How does a small protein grip a surface that mixes oily side chains with charges of both signs? The translation repressor RelE, from Pseudomonadota, poses that problem at a site spanning strand, helix and loop.

The target sequence: MWRVVFDKKAEKQFNGLDAQVKKRIAKFIDERLIPSSDPRDLGKPLVGKSFGNHIRFRIGDYRLICDIQDQEITILVLRIGHRREIYRG

The starting design, a 64-residue minibinder with three helices: MTEFERNLIRVREKVRKFVENGFTLEQVIKTIRILFAAVENPKEFESLIKAAESYFNYFFKKLQ

Predicted starting complex, target first:
């Protein structure tokens, strides 16, 4: 069972979403990420030195960018946003 | 059953599982805040959080 933690930026981004989008993201976290054996199987690695071993998850038109911390059994959510905007800053 | 009562049942089940898996109180509360963030009524949301604290204490003591 994985712990899911929001970075301050991700928390601010999440809190700014519509309730329906929050519900869809929360459902993905609850039903897919937390119970997973390896959350990497549910997403795609980001390429580039600034992203290291970060994993991207897709939830409709929204994306989560996460750091998977195996030793802590923790998924750190770094970014949450719409697919058109999340890579632009 | 009301939506609030359904959410209380869900909170209790989640907290039980988190306690069994070694989550701290802080980790449980932060997780419950994420999972139930779509609840728009502030009084209901706060009641769910207070219930989670009570359920944590109950299930944590049972593990002793």
């Amino acid at each position: 069972m994985w712990r899911v933690v929001f970075d301050k930026k991700a928390e601010k981004q999440f809190n700014g979403l519509d309730a329906q989008v929050k519900k869809r993201i929360a459902k993905f976290i609850d039903e897919r990420l937390i119970p997973s054996s390896d959350p990497r199987d549910l997403g795609k690695p980001l390429v580039g030195k600034s992203f290291g071993n970060h994993i991207r998850f897709r939830i409709g038109d929204y994306r989560l960018i996460c750091d998977i911390q195996d030793q802590e059994i923790t998924i750190l959510v770094l970014r949450i946003g719409h697919r058109r905007e999340i890579y632009r800053g | 059953m009301t939506e609030f009562e359904r959410n209380l049942i869900r909170v209790r089940e989640k907290v039980r599982k988190f306690v069994e898996n070694g989550f701290t109180l802080e980790q449980v509360i932060k997780t419950i805040r994420i999972l139930f963030a779509a609840v728009e009524n502030p009084k209901e949301f706060e009641s769910l959080i207070k219930a989670a604290e009570s359920y944590f204490n109950y299930f944590f003591k049972k593990l002793q």

All structures and binding outcomes here are computed predictions, with no measurements behind them. Each variant is built from the current lead and compared with it, and substitutions are always in the binder.

Problem: The first variant changes N to E at position 21, L to M at 35 and A to S at 38. The original residues touch RelE's M1, D30 and K23, respectively. Is this affinity-enhancing, affinity-reducing or neutral?

Solution: Strongly affinity-reducing, by prediction. No reliable binding pose emerges, so the cause cannot be traced to one substitution.

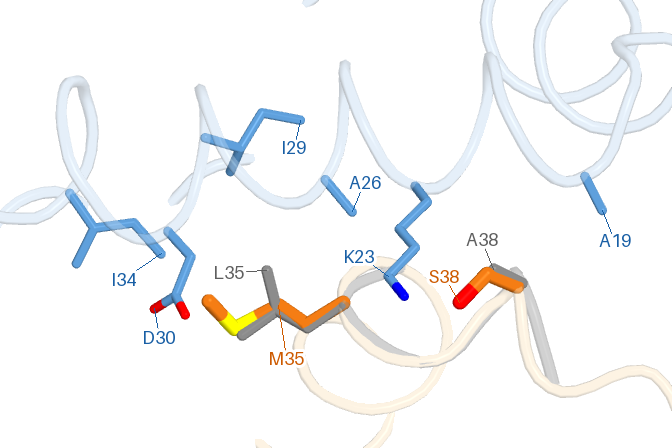
L35M and A38S overlaid on the earlier pose near target K23 and D30, with old side chains gray, new ones orange and target residues blue. Dashes in these pictures mark polar contacts in a single prediction; the text follows the consensus of the predictions, so the two can differ.

Problem: Binder F18, in helix 1, rests against RelE's M1 and I34, while loop residue F23 meets its M1 and R3. Gain, loss or no change from F to L at position 18 and F to I at 23?

Solution: A large predicted loss, with no dependable pose. Smaller aliphatic groups may cover target M1 less well than rings.

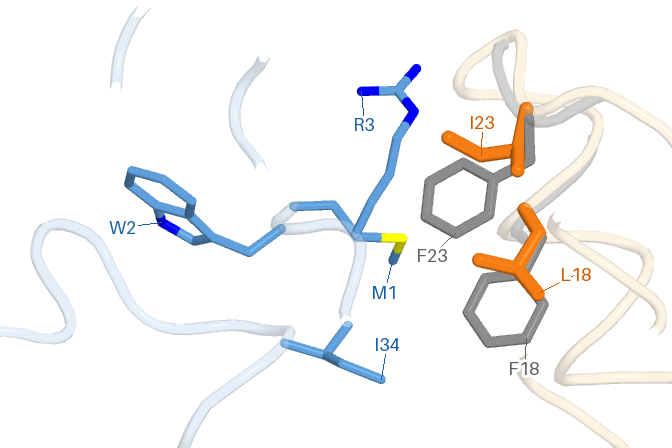
F18L and F23I on the earlier pose, beside target M1, R3 and I34.

Problem: Binder N21, I34 and A38 contact RelE's M1, F6 and K23. Does N to P at position 21, with I to W at 34 and A to V at 38, disrupt association?

Solution: Yes, predicted association suffers badly, and placement becomes uncertain. Proline may distort helix 1, and the larger side chains may crowd the interface.

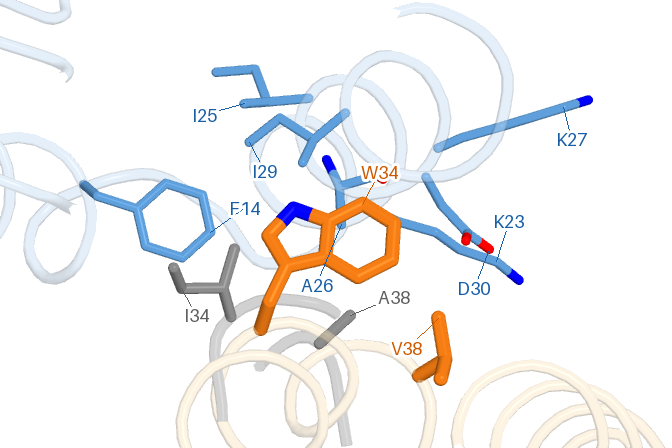
I34W and A38V on the earlier pose, near target F14, K23 and I29.

Problem: Binder E26 and F60 have no steady target contact. How would you categorise E to K at position 26 with F to L at 60?

Solution: Sharply affinity-reducing in the model, with no convincing pose. Contacts do not explain this, though F60 may support the fold from helix 3.

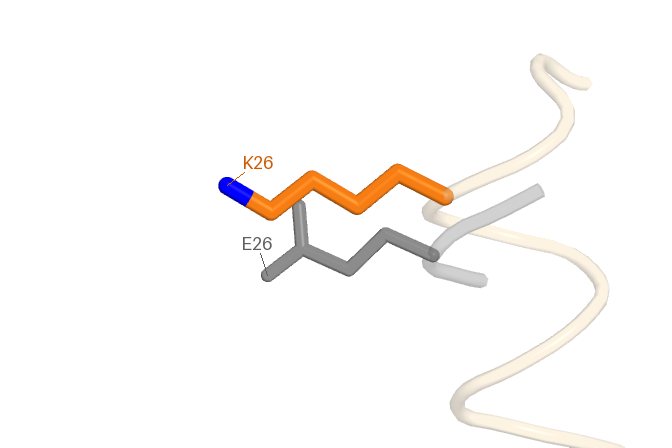
E26K, with no target residue close enough to draw.

Problem: Binder F18 touches RelE's M1 and I34, whereas K30, in helix 2, has no regular target partner. Gain, loss or no change from F to Y at position 18 and K to A at 30?

Solution: A large predicted gain, making this the current lead. Y18 keeps target M1 but leaves target I34, and A30 makes no steady contact. RelE's R3 gains a backbone hydrogen bond from binder N21 and loses its hydrogen bond with Q27. The binder may sit better against the strand, though neither substitution can be credited alone.

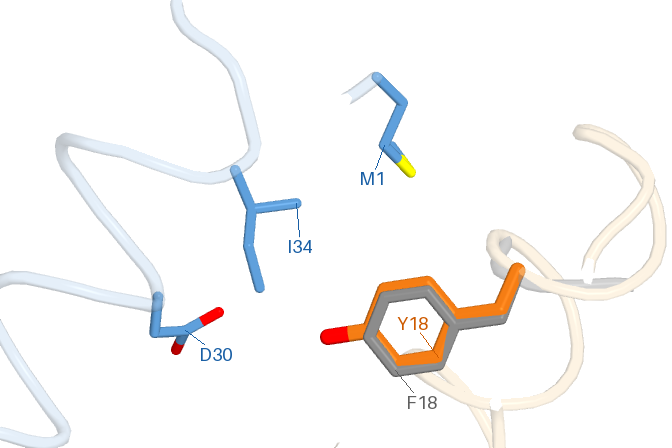
F18Y beside target M1, D30 and I34.

Problem: Binder N21 and F23 each engage RelE's M1 and R3. Does N to H at position 21, with F to V at 23, disrupt association?

Solution: Yes, severely, the model predicts. The pose shifts, H21 hydrogen-bonds to target R3, and V23 loses contact. Binder Y18 moves from M1 to R3, and G22's backbone bond to R3 disappears. The new contacts apparently cannot replace the old.

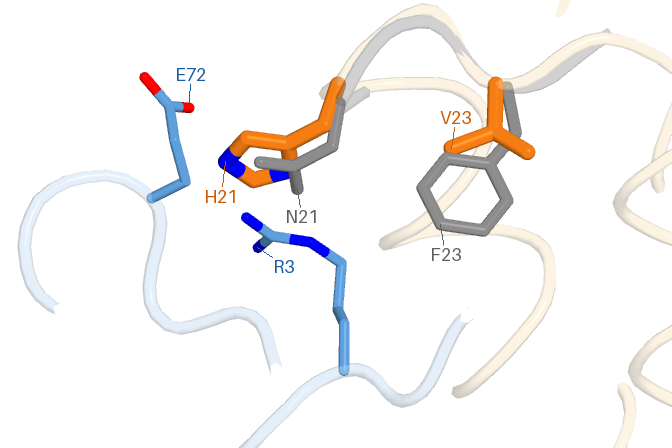
N21H and F23V near target R3 and E72, with the old binder laid onto the new pose.

Problem: Binder Y18, I34 and A37 meet RelE's M1, F6 and F14. Categorise Y to I at position 18, I to F at 34 and A to Q at 37.

Solution: Predicted to be strongly affinity-reducing. No trustworthy pose remains, perhaps because these hydrophobic contacts depend on shape as well as oiliness.

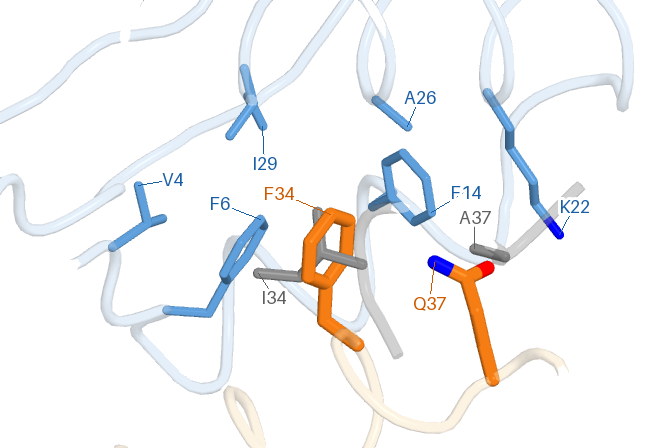
I34F and A37Q near target F6, F14 and I29.

Problem: Binder Q27 lies against RelE's R3, while E26 and K43 lack steady contacts. Gain, loss or no change from E to K at position 26, Q to E at 27 and K to E at 43?

Solution: Essentially no predicted change, so the current lead stays. E27 adds a salt bridge to target R3, but the cost of stripping water from both charges may offset it.

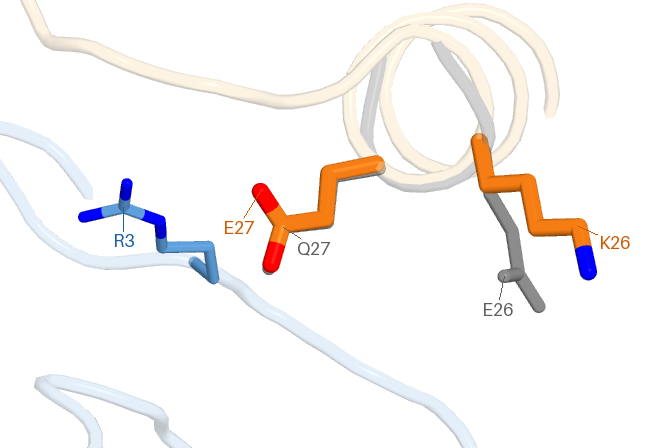
Q27E and E26K with target R3.

Problem: Binder K17 touches RelE's M1, A38 touches its K23, and F4 has no steady partner. Does F to L at position 4, with K to R at 17 and A to G at 38, disrupt association?

Solution: No, predicted association improves, and all three enter the current lead. L4 and R17 make no steady contact, and G38 only grazes target A19, K22 and K23. Binder L35 now reaches target A26, so losing a methyl group may allow a closer fit, although glycine's effect is not isolated.

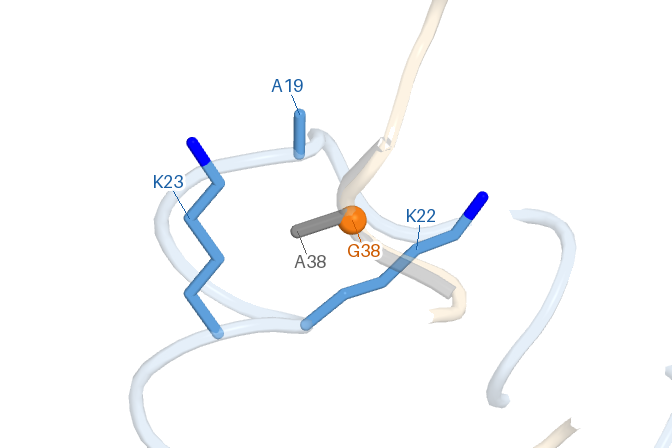
A38G beside target A19, K22 and K23.

Problem: Binder F23 contacts RelE's M1 and R3, I34 its F6, and E40 its A19. Which way does affinity go with F to H at position 23, I to L at 34 and E to I at 40?

Solution: Predicted affinity falls steeply. Without a credible pose, contacts cannot identify the culprit.

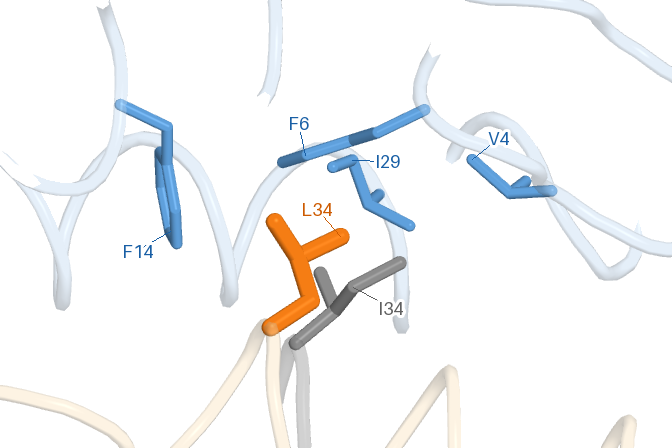
I34L on the earlier pose, among target V4, F6, F14 and I29.

Problem: Binder N21 touches RelE's M1 and makes a backbone bond to its R3, while E40 meets its A19. Gain, loss or no change from N to E at position 21 and E to D at 40?

Solution: A heavy predicted loss. E21 retains target M1, but the backbone bonds from positions 21 and 22 vanish, and the shorter D40 scarcely reaches A19. Asparagine may favor the backbone shape needed where helix 1 ends.

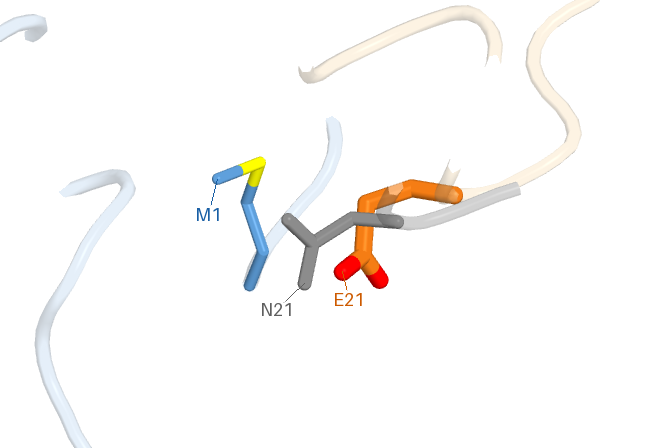
N21E beside target M1.

Problem: Binder K14 forms a salt bridge with RelE's D30, N21 engages its M1 and R3, and I34 its F6. Does K to S at position 14, with N to W at 21 and I to M at 34, disrupt association?

Solution: Yes, modelled association is far poorer, with no settled pose. Serine cannot make that salt bridge, one of several possible causes.

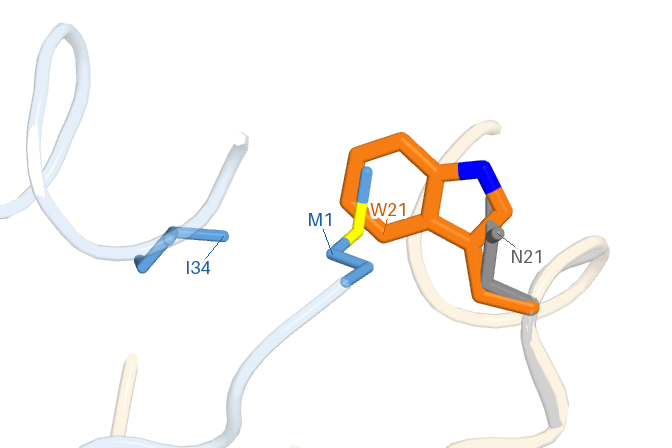
N21W on the earlier pose, near target M1 and I34.

Problem: Binder Y18 and N21 share RelE's M1, N21 also bonds to its R3, and G38 skims its helix. Categorise Y to F at position 18, N to V at 21 and G to A at 38.

Solution: Strongly affinity-reducing, as computed. F18 and V21 still touch target M1, and A38 meets K23. However, both backbone bonds to target R3 go, as does binder L35's contact with A26, suggesting poorer seating at both ends of the site.

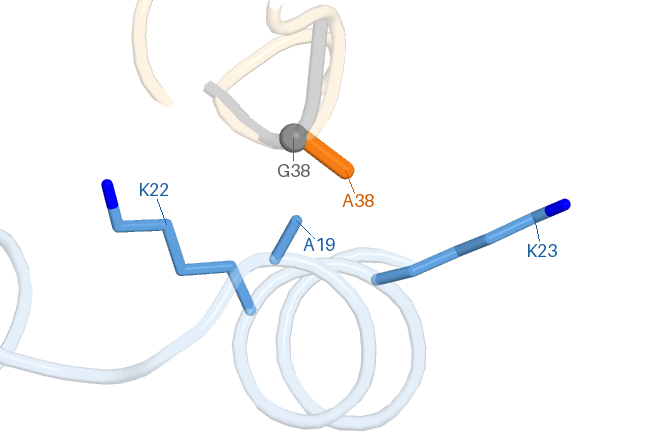
G38A beside target A19, K22 and K23.

Problem: In helix 2, binder Q27 contacts RelE's R3, and L35 nestles against its A26, I29 and D30. Gain, loss or no change from Q to D at position 27 and L to M at 35?

Solution: A large computed loss, leaving the pose unresolved. Aspartate may weaken the helix, and flexible methionine may fit less snugly than leucine.

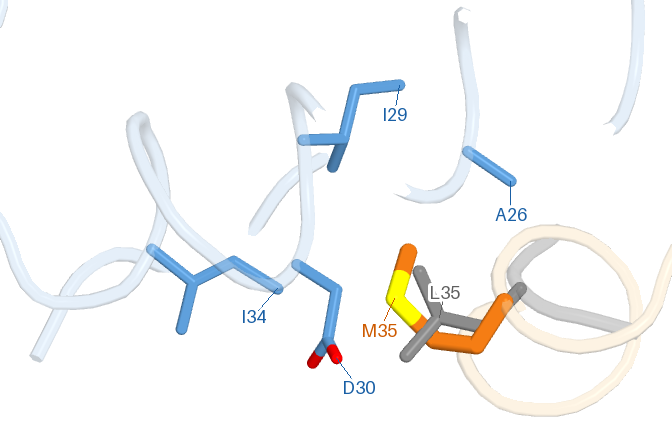
L35M among target A26, I29, D30 and I34.

Problem: Binder N21 and F23 hold RelE's M1 and R3, while G38 brushes its A19, K22 and K23. Does N to M at position 21, with F to E at 23 and G to V at 38, disrupt association?

Solution: Yes, predicted association is greatly weakened. In a shifted pose, M21 touches target R3, E23 forms a salt bridge with it, and V38 meets target K23. Binder R10 also pairs with target D30. These additions seemingly fail to repay losses that include Y18's contact with M1 and the backbone bonds to R3.

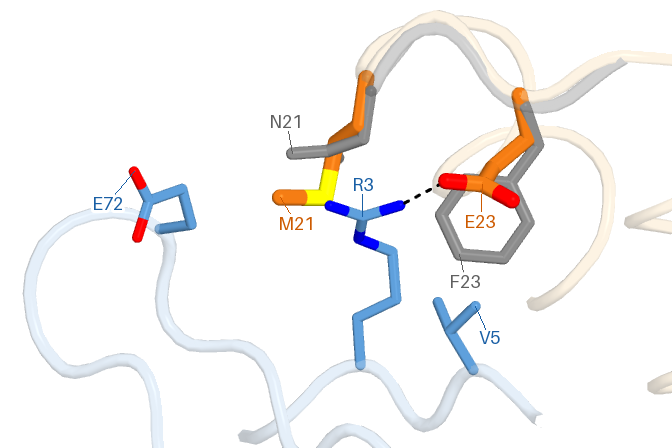
F23E and N21M near target R3, V5 and E72, with the old binder laid onto the new pose.

Problem: Binder K14 pairs with RelE's D30, and F23 covers its M1 and R3. Is K to D at position 14, with F to Y at 23, affinity-enhancing, affinity-reducing or neutral?

Solution: Severely affinity-reducing in the prediction, with no reliable placement. D14 probably repels target D30, though the added hydroxyl could also contribute.

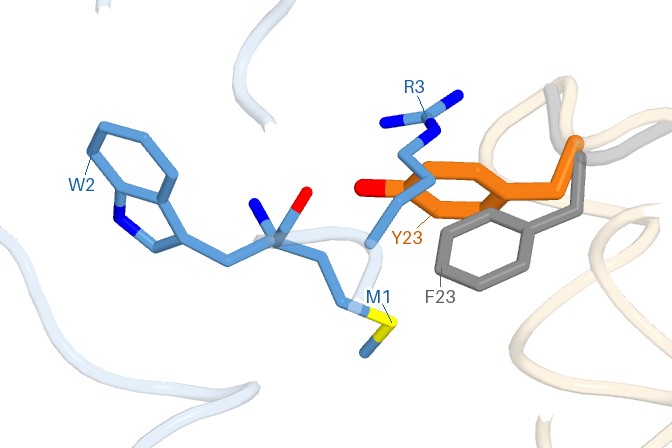
F23Y on the earlier pose, beside target M1, W2 and R3.

Problem: Binder Y18 meets RelE's M1, I34 meets its F6, and G38 lightly touches its helix. Gain, loss or no change from Y to M at position 18, I to W at 34 and G to V at 38?

Solution: A major predicted loss, without a clear pose. W34 and V38 again accompany a poor result, which is consistent with crowding.

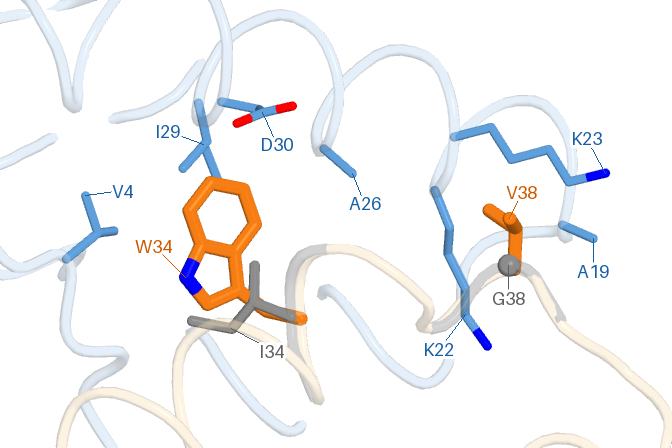
I34W and G38V on the earlier pose, near target V4, K23 and I29.

Problem: Neither E26 in binder helix 2 nor S47 in helix 3 steadily touches RelE. Does E to K at position 26, with S to T at 47, disrupt association?

Solution: No, predicted association is about the same, and the current lead stays. Neither new residue makes steady contact. This tolerance of K26 suggests that F to L at position 60 drives the earlier loss.

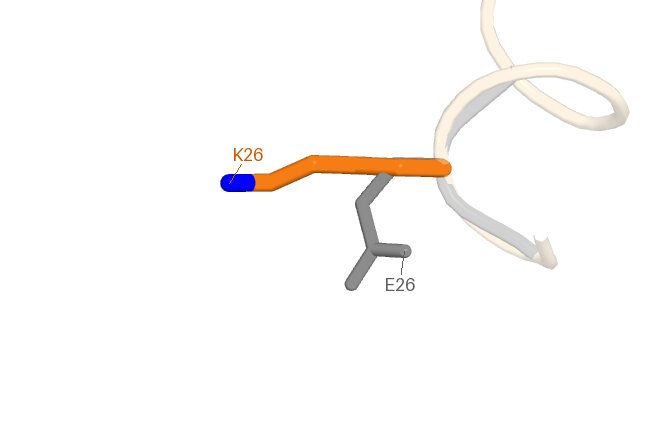
E26K, with no target residue near enough to show.

The best design overall is predicted to bind far better than the start. It carries F to L at position 4, K to R at 17, F to Y at 18, K to A at 30 and A to G at 38.

Its sequence: MTELERNLIRVREKVRRYVENGFTLEQVIATIRILFAGVENPKEFESLIKAAESYFNYFFKKLQ

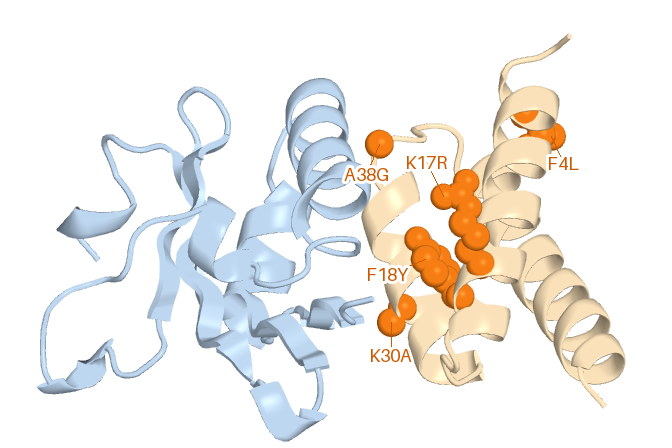
The final complex, with RelE pale blue, the binder pale orange and side chains that differ from the start as orange spheres.

Around RelE's M1 and R3, the predictions favor aromatic binder residues Y18 and F23, with N21 and G22 supplying backbone hydrogen bonds and glutamine or glutamate at 27. Across the hydrophobic patch, they favor modest nonpolar side chains: I34 against target F6, L35 against target A26, I29 and D30, and A37 against target F14. They also favor a positive K14 opposite target D30, a tiny residue at 38, and E40's reach toward target A19.

Because substitutions come in groups, these preferences are inferences. The predictions argue against replacing N21, removing the rings at 18 and 23, adding bulk at 34 or 38, reversing the charge at 14, or trading the backbone hydrogen bonds for new salt bridges.